Q: How does a binder grip a surface where greasy side chains lie among charged ones, and where water competes for every backbone hydrogen bond? That is the problem posed by this target, an archaeal ChsH2 C-terminal OB-fold domain-containing protein.

Target: MTGYKCKNCGRIGHIHGARCLNCKGTEFEEIKLGDECELLTYTQVYNPPAGVDVDPPLMIGLVKFPNEVKAMGQLEIANPEDLQIGRKLKPVWGELRKMRGKKVYGFKFKLAEET

Starting nanobody: QVQLQESGGGLVQAGGSLRLSCAASGNTSGIDEMGWYRQAPGKERELVASIFRNGIIFYADSVKGRFTISRDNAKNTVYLQMNSLKPEDTAVYYCAASYWDDDGLVVITREEDAYWGQGTQVTVSS

Computed backbone of the complex, before any changes:
């Protein structure tokens, strides 16, 4: 999994266009995240944003990759008892929500192979 | 380009309360996450609480139910209400502000790219 940092303003994203969304800069540094991360904490969102097709609560995790990059995203955990601080997760590509009938895709996080 | 000013630290008895404040100034329009970290002597700095512009809030497990983070968007200020304080909460508390990608469901940042305050000491006596 790869992320990008704008060289002008430092804004970080998982994808980028020709210009930074924050400062309109055109130069980016590639950030390598890897295939495994650690769950730092999580929260439950009972009123998720419009277009999120998940029965409440929406589970949102804060994770950390080996290179000290933090990420926030939806958790796909089948059993709530598996949500433990420090568990190893992996990023997976999937649908995040719909906006006016269009699907928006991005990374979610699920337990690494050793559940 | 962003300056963080912390206040509200001090000495308090166990079971007491403190409220930390952190005001952001400068080019604040790109800041999505504001939060608090702490570092006790000889320990690594750890996340205490963070709040995102979209209202998502995280807490460290050790402070859930005791601490409350809040944000005043008009003042670019984040607060940490710390209740039921314990001696193990003794640390230097740092305010941090980070840029994140904007849609609120998948974002990334690096700790080295965050802006940090100077820290404020919180001491909880038994």
């Amino acid at each position: 999994m790869t992320g990008y940092k704008c060289k002008n303003c430092g804004r970080i994203g998982h994808i980028h266009g020709a210009r930074c969304l924050n400062c309109k800069g055109t130069e980016f540094e590639e950030i390598k995240l890897g295939d495994e991360c650690e769950l730092l904490t999580y929260t439950q969102v009972y009123n998720p944003p419009a277009g999120v097709d998940v029965d409440p609560p929406l589970m949102i995790g804060l994770v950390k990759f080996p290179n000290e990059v933090k990420a926030m995203g939806q958790l796909e955990i089948a059993n709530p008892e598996d949500l433990q601080i420090g568990r190893k997760l992996k990023p997976v590509w999937g649908e995040l929500r719909k906006m006016r009938g269009k699907k928006v895709y991005g990374f979610k996080f699920k337990l690494a192979e050793e559940t | 380009q962003v300056q963080l000013q912390e206040s509200g630290g001090g000495l308090v008895q166990a079971g007491g309360s403190l409220r930390l404040s952190c005001a952001a100034s400068g080019n604040t329009s790109g800041i999505d996450e504001m939060g608090w970290y702490r570092q006790a002597p000889g320990k690594e700095r750890e996340l205490v609480a963070s709040i995102f512009r979209n209202g998502i809030i995280f807490y460290a497990d050790s402070v859930k139910g005791r601490f409350t983070i809040s944000r005043d968007n008009a003042k670019n200020t984040v607060y940490l209400q710390m209740n039921s304080l314990k001696p193990e909460d003794t640390a230097v508390y740092y305010c941090a502000a980070s840029y994140w990608d904007d849609d609120g469901l998948v974002v990334i940042t690096r700790e080295e790219d965050a802006y940090w305050g100077q820290g404020t000491q919180v001491t909880v006596s038994s």

A: Every structure and outcome here is a computer prediction, with nothing measured in a lab. Each design mutates the parent sequence, meaning the best so far, and only improvements are carried forward. Numbering is sequential along each chain, not an antibody scheme.

Q: Which binds more tightly, the I108L design or the parent sequence?

A: Neither; they are predicted to be about equivalent, so isoleucine stays. In the binder's CDR3 loop, Ile108 rests against target Ile12, Gly13, Leu33 and Ala71. Leucine meets Leu33 and Val69, apparently an even hydrophobic trade.

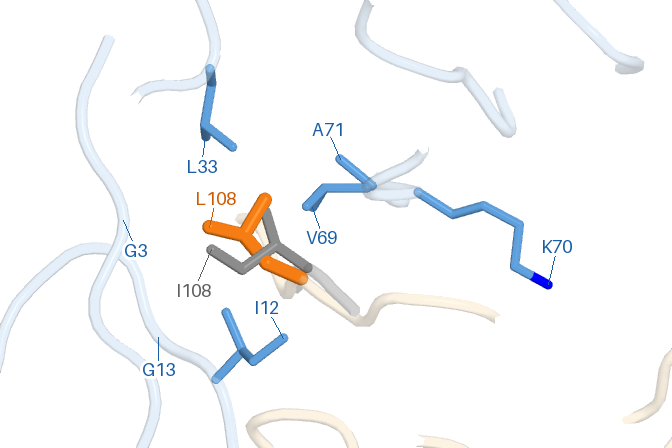
I108L, with the old side chain gray, the new one orange, and target residues including Ile12, Leu33 and Val69 blue. Only one of the repeated predictions is pictured each time, with dashes for its possible hydrogen bonds; the text counts only contacts that most of the models share.

Q: Does I56G damage the interface?

A: Yes, predicted binding suffers greatly. Ile56 in CDR2 covers target Ile60 and Met72. With glycine no reliable binding arrangement emerges, suggesting that this greasy patch needs a side chain over it.

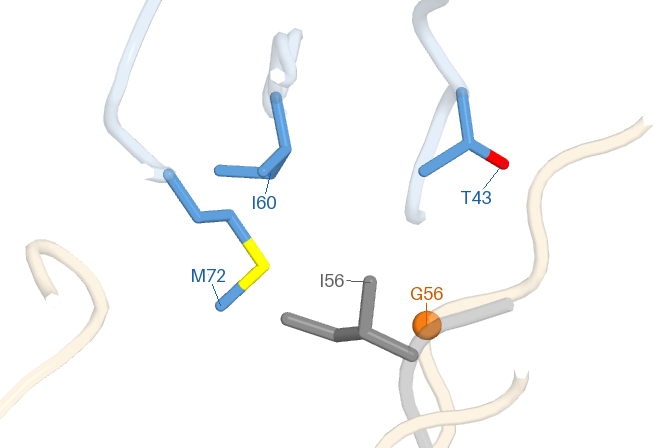
I56G with target Thr43, Ile60 and Met72.

Q: How do G30N and F58H affect the favorability of binding?

A: It is predicted to stay about level, so neither is kept. Position 30 in CDR1 only grazes the target either way. CDR2's Phe58 spreads across target Thr41 to Thr43, Ile60 to Leu62, and Met72, whereas the more polar histidine meets Leu40 and Leu62. CDR2 loses backbone hydrogen bonds, perhaps offset by a new salt bridge from binder Asp101 to target Arg11.

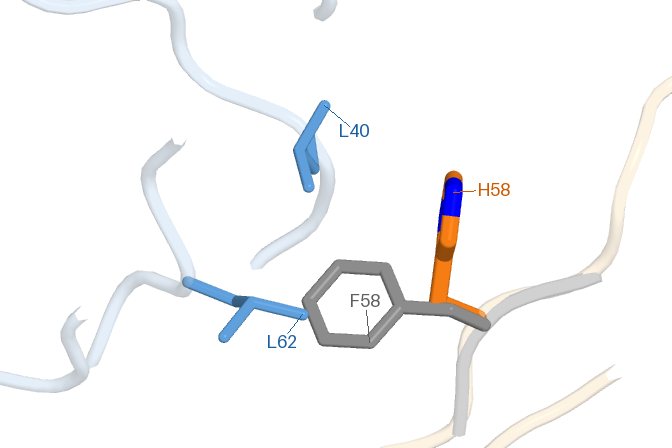
F58H with target Leu40 and Leu62, the old binder overlaid on the new pose.

Q: My colleague thinks F58N with V107M binds more poorly. Is that so?

A: Yes, far more poorly by prediction, with no convincing placement on the target. Asparagine cannot supply Phe58's broad aromatic face, a plausible cause, though Val107 in CDR3, which lies against target Met72, changes too.

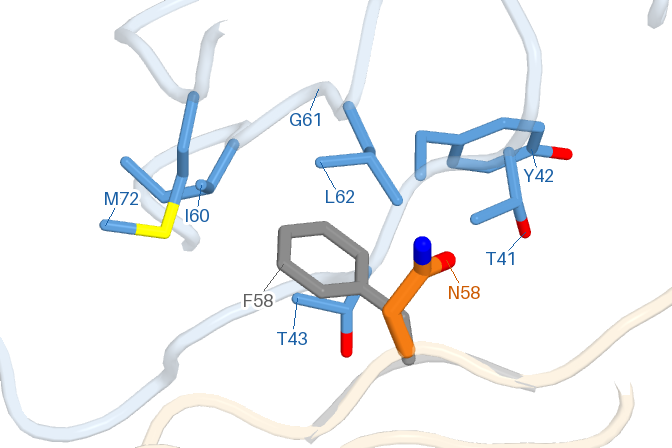
F58N overlaid on the earlier pose, with target Tyr42, Ile60, Leu62 and Met72.

Q: Are F52W, T109E and R110Q likely to hurt the interaction?

A: Yes, they are predicted to hurt, and the pose becomes uncertain. In the parent sequence, CDR2's Phe52 touches target Met72, while CDR3's Thr109 holds target Lys70 and Arg110 meets target Ile12 and Val69. The effects of added bulk and altered charge cannot be separated.

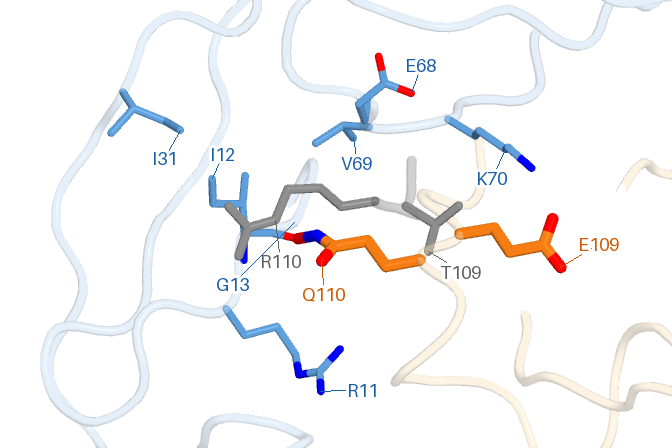
R110Q and T109E with target Ile12, Glu68, Val69 and Lys70.

Q: Is V106L with T109I expected to enhance or reduce affinity?

A: It is expected to enhance it, and both mutations join the parent sequence. In CDR3, Val106 reaches only target Phe107, while the longer leucine adds Met1, His14, Gly106 and Phe109. Binder Ile109 keeps threonine's backbone hydrogen bond to target Lys70, which gains a salt bridge from binder Glu111. Fuller hydrophobic contact may explain the gain, but neither mutation is isolated.

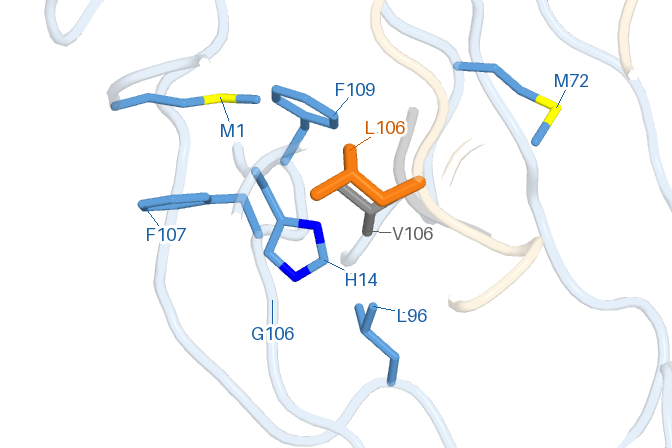
V106L with target Met1, His14, Phe107 and Phe109.

Q: Which binds more tightly, V107L or this parent sequence?

A: The parent sequence is predicted to. Valine and leucine both lean on target Met72 and hydrogen-bond to its backbone. Other contacts come and go without clearly explaining the loss.

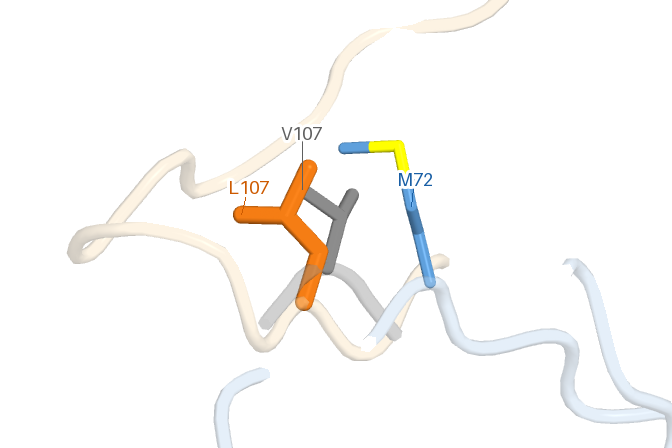
V107L with target Met72.

Q: Do V107W and I108L together damage the interface?

A: Yes, modelled binding suffers. The binder shifts, and Trp107 only brushes target Met72, losing valine's backbone bond. Leu108 gives up isoleucine's contacts with target Met1, Ile12, His14 and Leu33. The loop seems to accommodate this pair poorly.

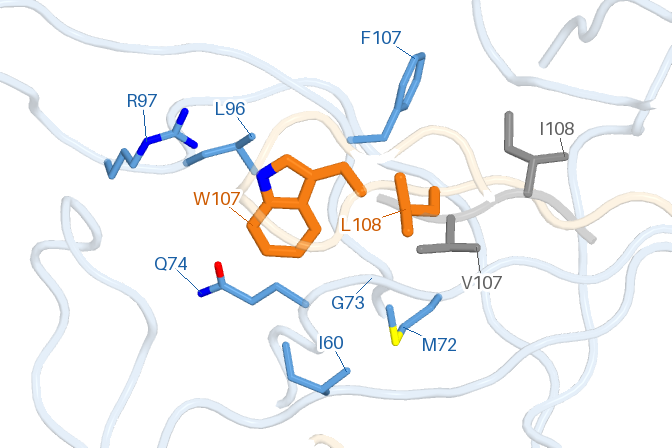
I108L and V107W with target Met72, Leu96 and Phe107, the old binder overlaid on the new pose.

Q: What do N27L and D102F do to the favorability of binding?

A: It is computed to go down. Asn27 in CDR1 skims target Asn22, and leucine finds no lasting partner. CDR3's Asp102 skims target Arg11, but phenylalanine settles on Ile60 and Met72. Binder Ile56 loses its contact with Met72, so they may compete for that patch.

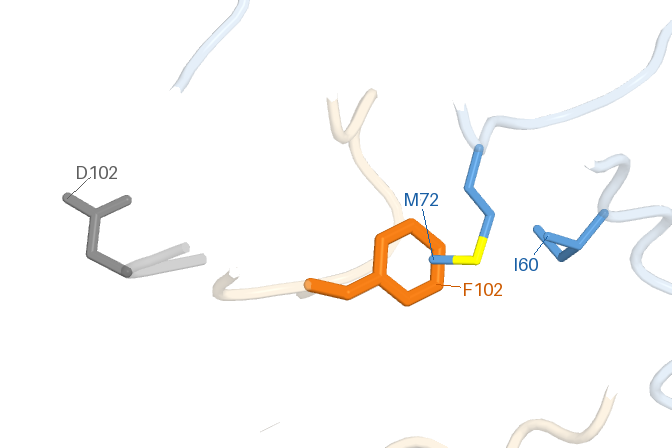
D102F with target Ile60 and Met72, the old binder overlaid on the new pose.

Q: Is it true that I56V, V107W and D113F weaken binding?

A: Yes, severely in the prediction, which yields no dependable pose. The design shortens binder Ile56, enlarges Val107 and removes the salt bridge from CDR3's Asp113 to target Lys5. Any of these could contribute.

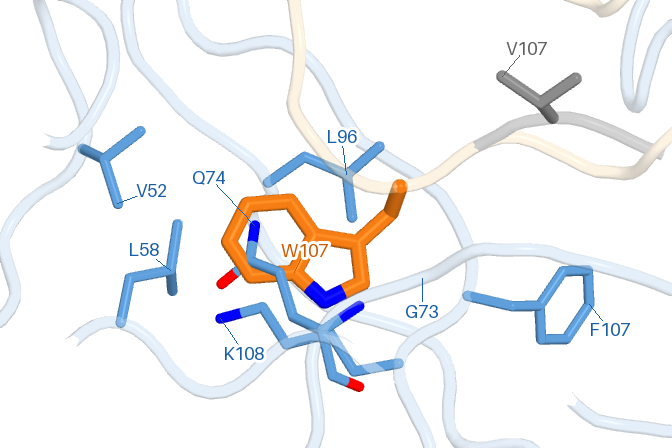
V107W overlaid on the earlier pose, with target Gly73, Gln74, Leu96 and Phe107.

Q: Are L105G, V107W and I108L likely to hurt?

A: No, they are predicted to help, and all three are carried forward. CDR3's Leu105 lies against target Pro49, Leu96 and Arg97, whereas glycine makes only glancing contact. In a shifted pose, binder Trp107 keeps the backbone bond to target Met72, and Leu108 sits on target Ile12 and Gly13. Only L105G separates this design from the earlier V107W and I108L pair, so glycine makes the difference here, perhaps by giving the loop room or flexibility.

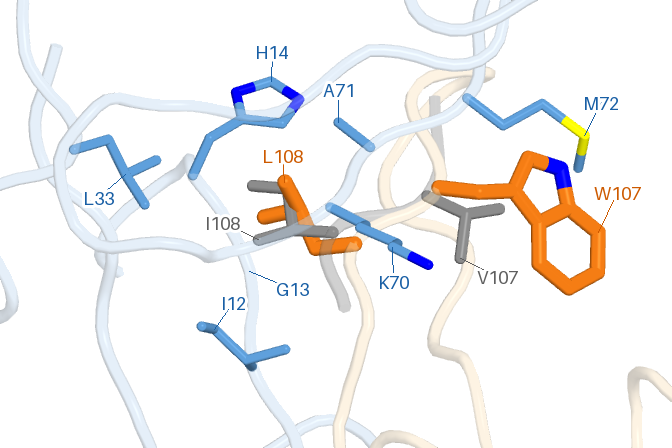
I108L and V107W with target Ile12, Gly13 and Met72.

Q: Should L106V with W107F enhance or reduce affinity?

A: A large reduction is expected. Both smaller side chains keep their target partners, Met1 and Phe109 for valine and Met72 for phenylalanine. However, binder Asp101 and Asp102 lose hydrogen bonds to target Ile12 and Arg11, so the cost may arise elsewhere in the loop.

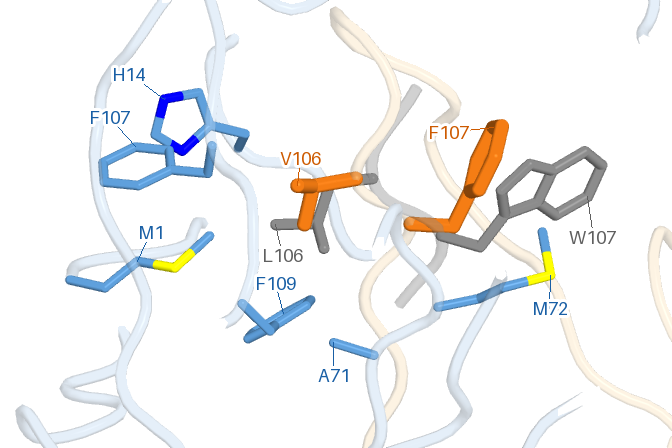
L106V and W107F with target Met1, Met72, Phe107 and Phe109.

Q: Which binds more tightly, the parent sequence or a design with W107T, L108I and I109V?

A: The parent sequence, by a wide predicted margin. The mutated positions keep most contacts, but binder residues 101 to 103 lose some of their hold on target Arg11 to Gly13. The new side chains all branch next to the backbone, which might reshape the loop.

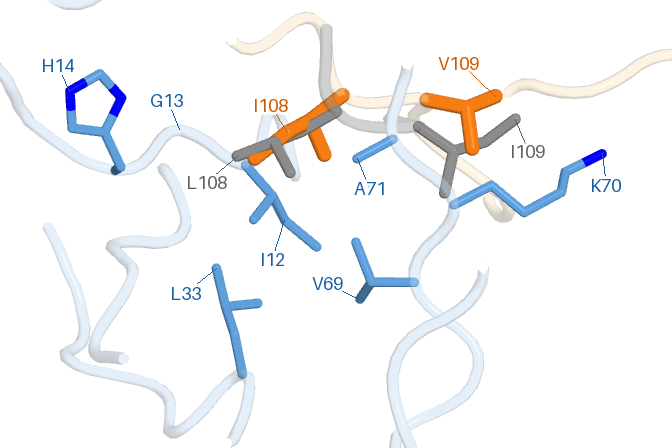
L108I and I109V with target Ile12, Gly13, Val69 and Lys70.

Q: Does D102Y damage the interface?

A: No, predicted binding benefits, and Tyr102 enters the parent sequence. Aspartate and tyrosine both hydrogen-bond to target Arg11 through their backbone. A negative charge gives way to an aromatic ring, but the contacts do not explain the gain.

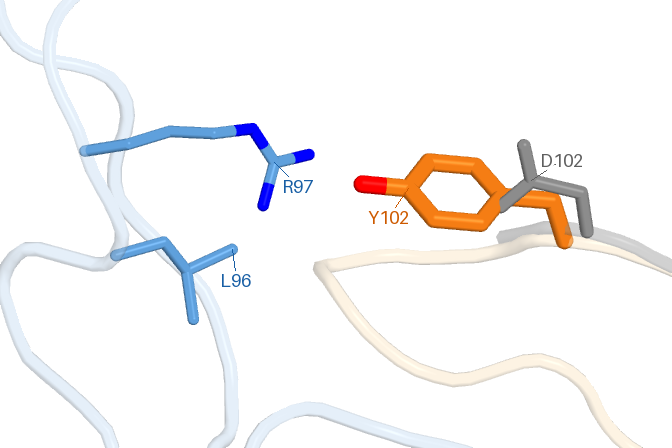
D102Y with target Leu96 and Arg97.

Q: My colleague expects poorer binding from I56P, L106A and L108R. Do you agree?

A: Yes, it is modelled as far poorer. Binder Pro56 loses target Ile60, and Ala106 scarcely reaches the hydrophobic cluster that leucine occupies. Arg108 leaves target Ile12 and Gly13, bringing a charge beside Met1, His14 and Leu33 as the binder shifts. Each change could weaken the greasy fit.

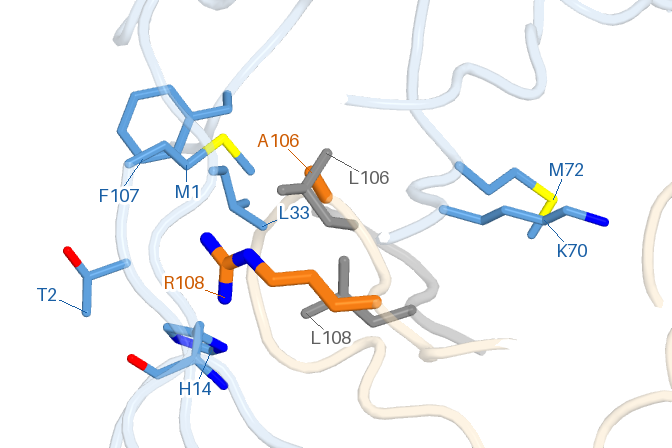
L108R and L106A with target Met1, His14, Leu33 and Phe107.

Q: Is G105S with L106V likely to hurt the interaction?

A: Yes, it is predicted to hurt, despite new hydrogen bonds from binder Ser105 to target Phe107 and from binder Val106 to target His14. Binder Asp101 and Tyr102 lose their bonds to target Ile12 and Arg11, which may outweigh those gains.

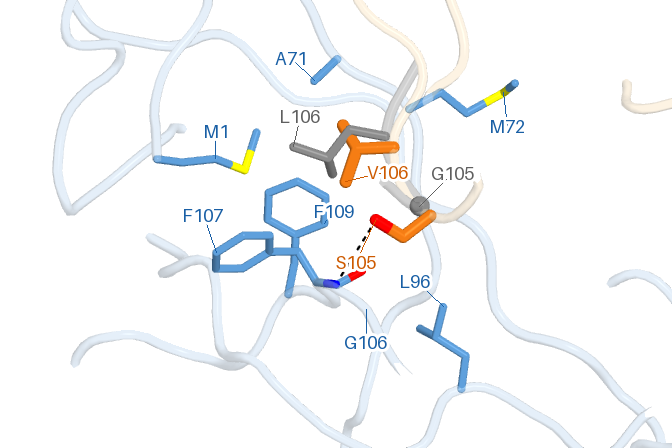
L106V and G105S with target Met1, Gly106, Phe107 and Phe109.

Q: Is R110K expected to be affinity-enhancing or affinity-reducing?

A: It is expected to be strongly reducing. Binder Arg110 lies along target Gly10 and Arg11, while lysine finds no stable contact, and binder Asp101 lets go of target Ile12. Since the charge is unchanged, arginine's reach or flat guanidinium group probably matters.

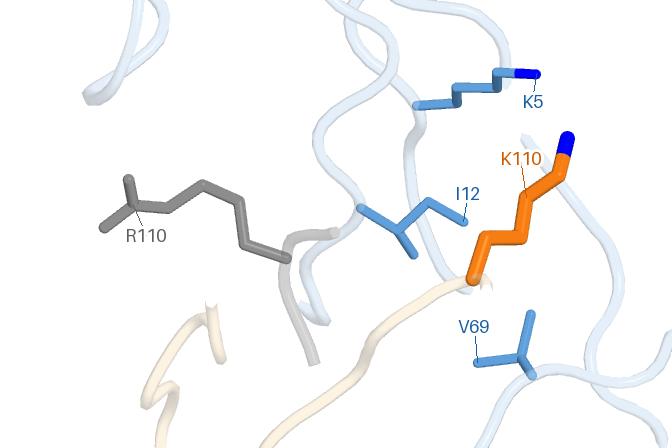
R110K with target Lys5, Ile12 and Val69, the old binder overlaid on the new pose.

Q: How do L108G and R110T affect the favorability of binding?

A: It falls steeply in the prediction, and no trustworthy complex emerges. Both mutations strip away side-chain surface that covers target Gly10 to Gly13, a likely cause, though their shares are unknown.

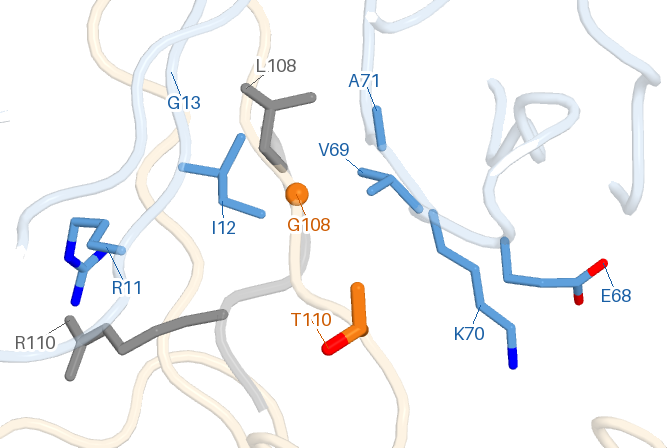
L108G and R110T with target Arg11, Ile12 and Gly13.

Q: Which design is best overall?

A: The one carrying D102Y, L105G, V106L, V107W, I108L and T109I. Its predicted binding is far better than that of the starting nanobody, with moderate confidence in the modelled interface.

Final sequence: QVQLQESGGGLVQAGGSLRLSCAASGNTSGIDEMGWYRQAPGKERELVASIFRNGIIFYADSVKGRFTISRDNAKNTVYLQMNSLKPEDTAVYYCAASYWDYDGGLWLIREEDAYWGQGTQVTVSS

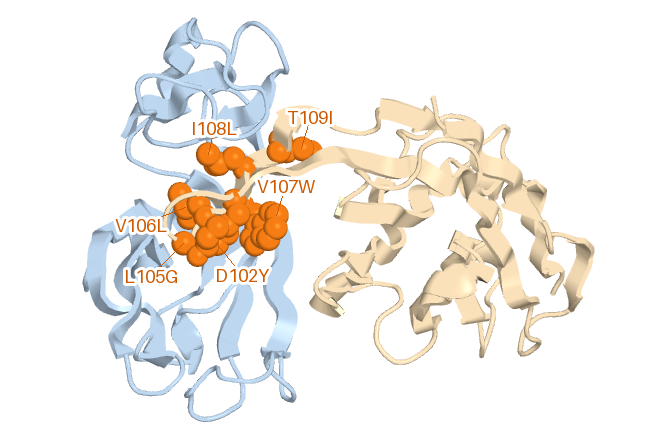
The final complex, with the target pale blue, the binder pale orange, and side chains that differ from the start as orange spheres.

Q: What does this target want from a binder?

A: The predictions favor hydrophobic cover supported by backbone hydrogen bonds. In CDR2, that means Ile56 and Phe58 over target Ile60 and Met72, although histidine at 58 is tolerated alongside G30N. In CDR3, Trp107 and Ile109 pair with the backbone of target Met72 and Lys70, Leu106 reaches target Met1, Phe107 and Phe109, and an aliphatic residue at 108 covers target Ile12 and Gly13. Tryptophan at 107 is favored only in designs with glycine at 105. The predictions also prefer tyrosine at 102 and arginine at 110, where even lysine is a poor substitute.

They disfavor glycine at 56, combinations that shorten the binder's side chains at 106 or 108, and changes that loosen its residues 101 to 103 from target Arg11 to Gly13, even when the mutated residues themselves gain contacts.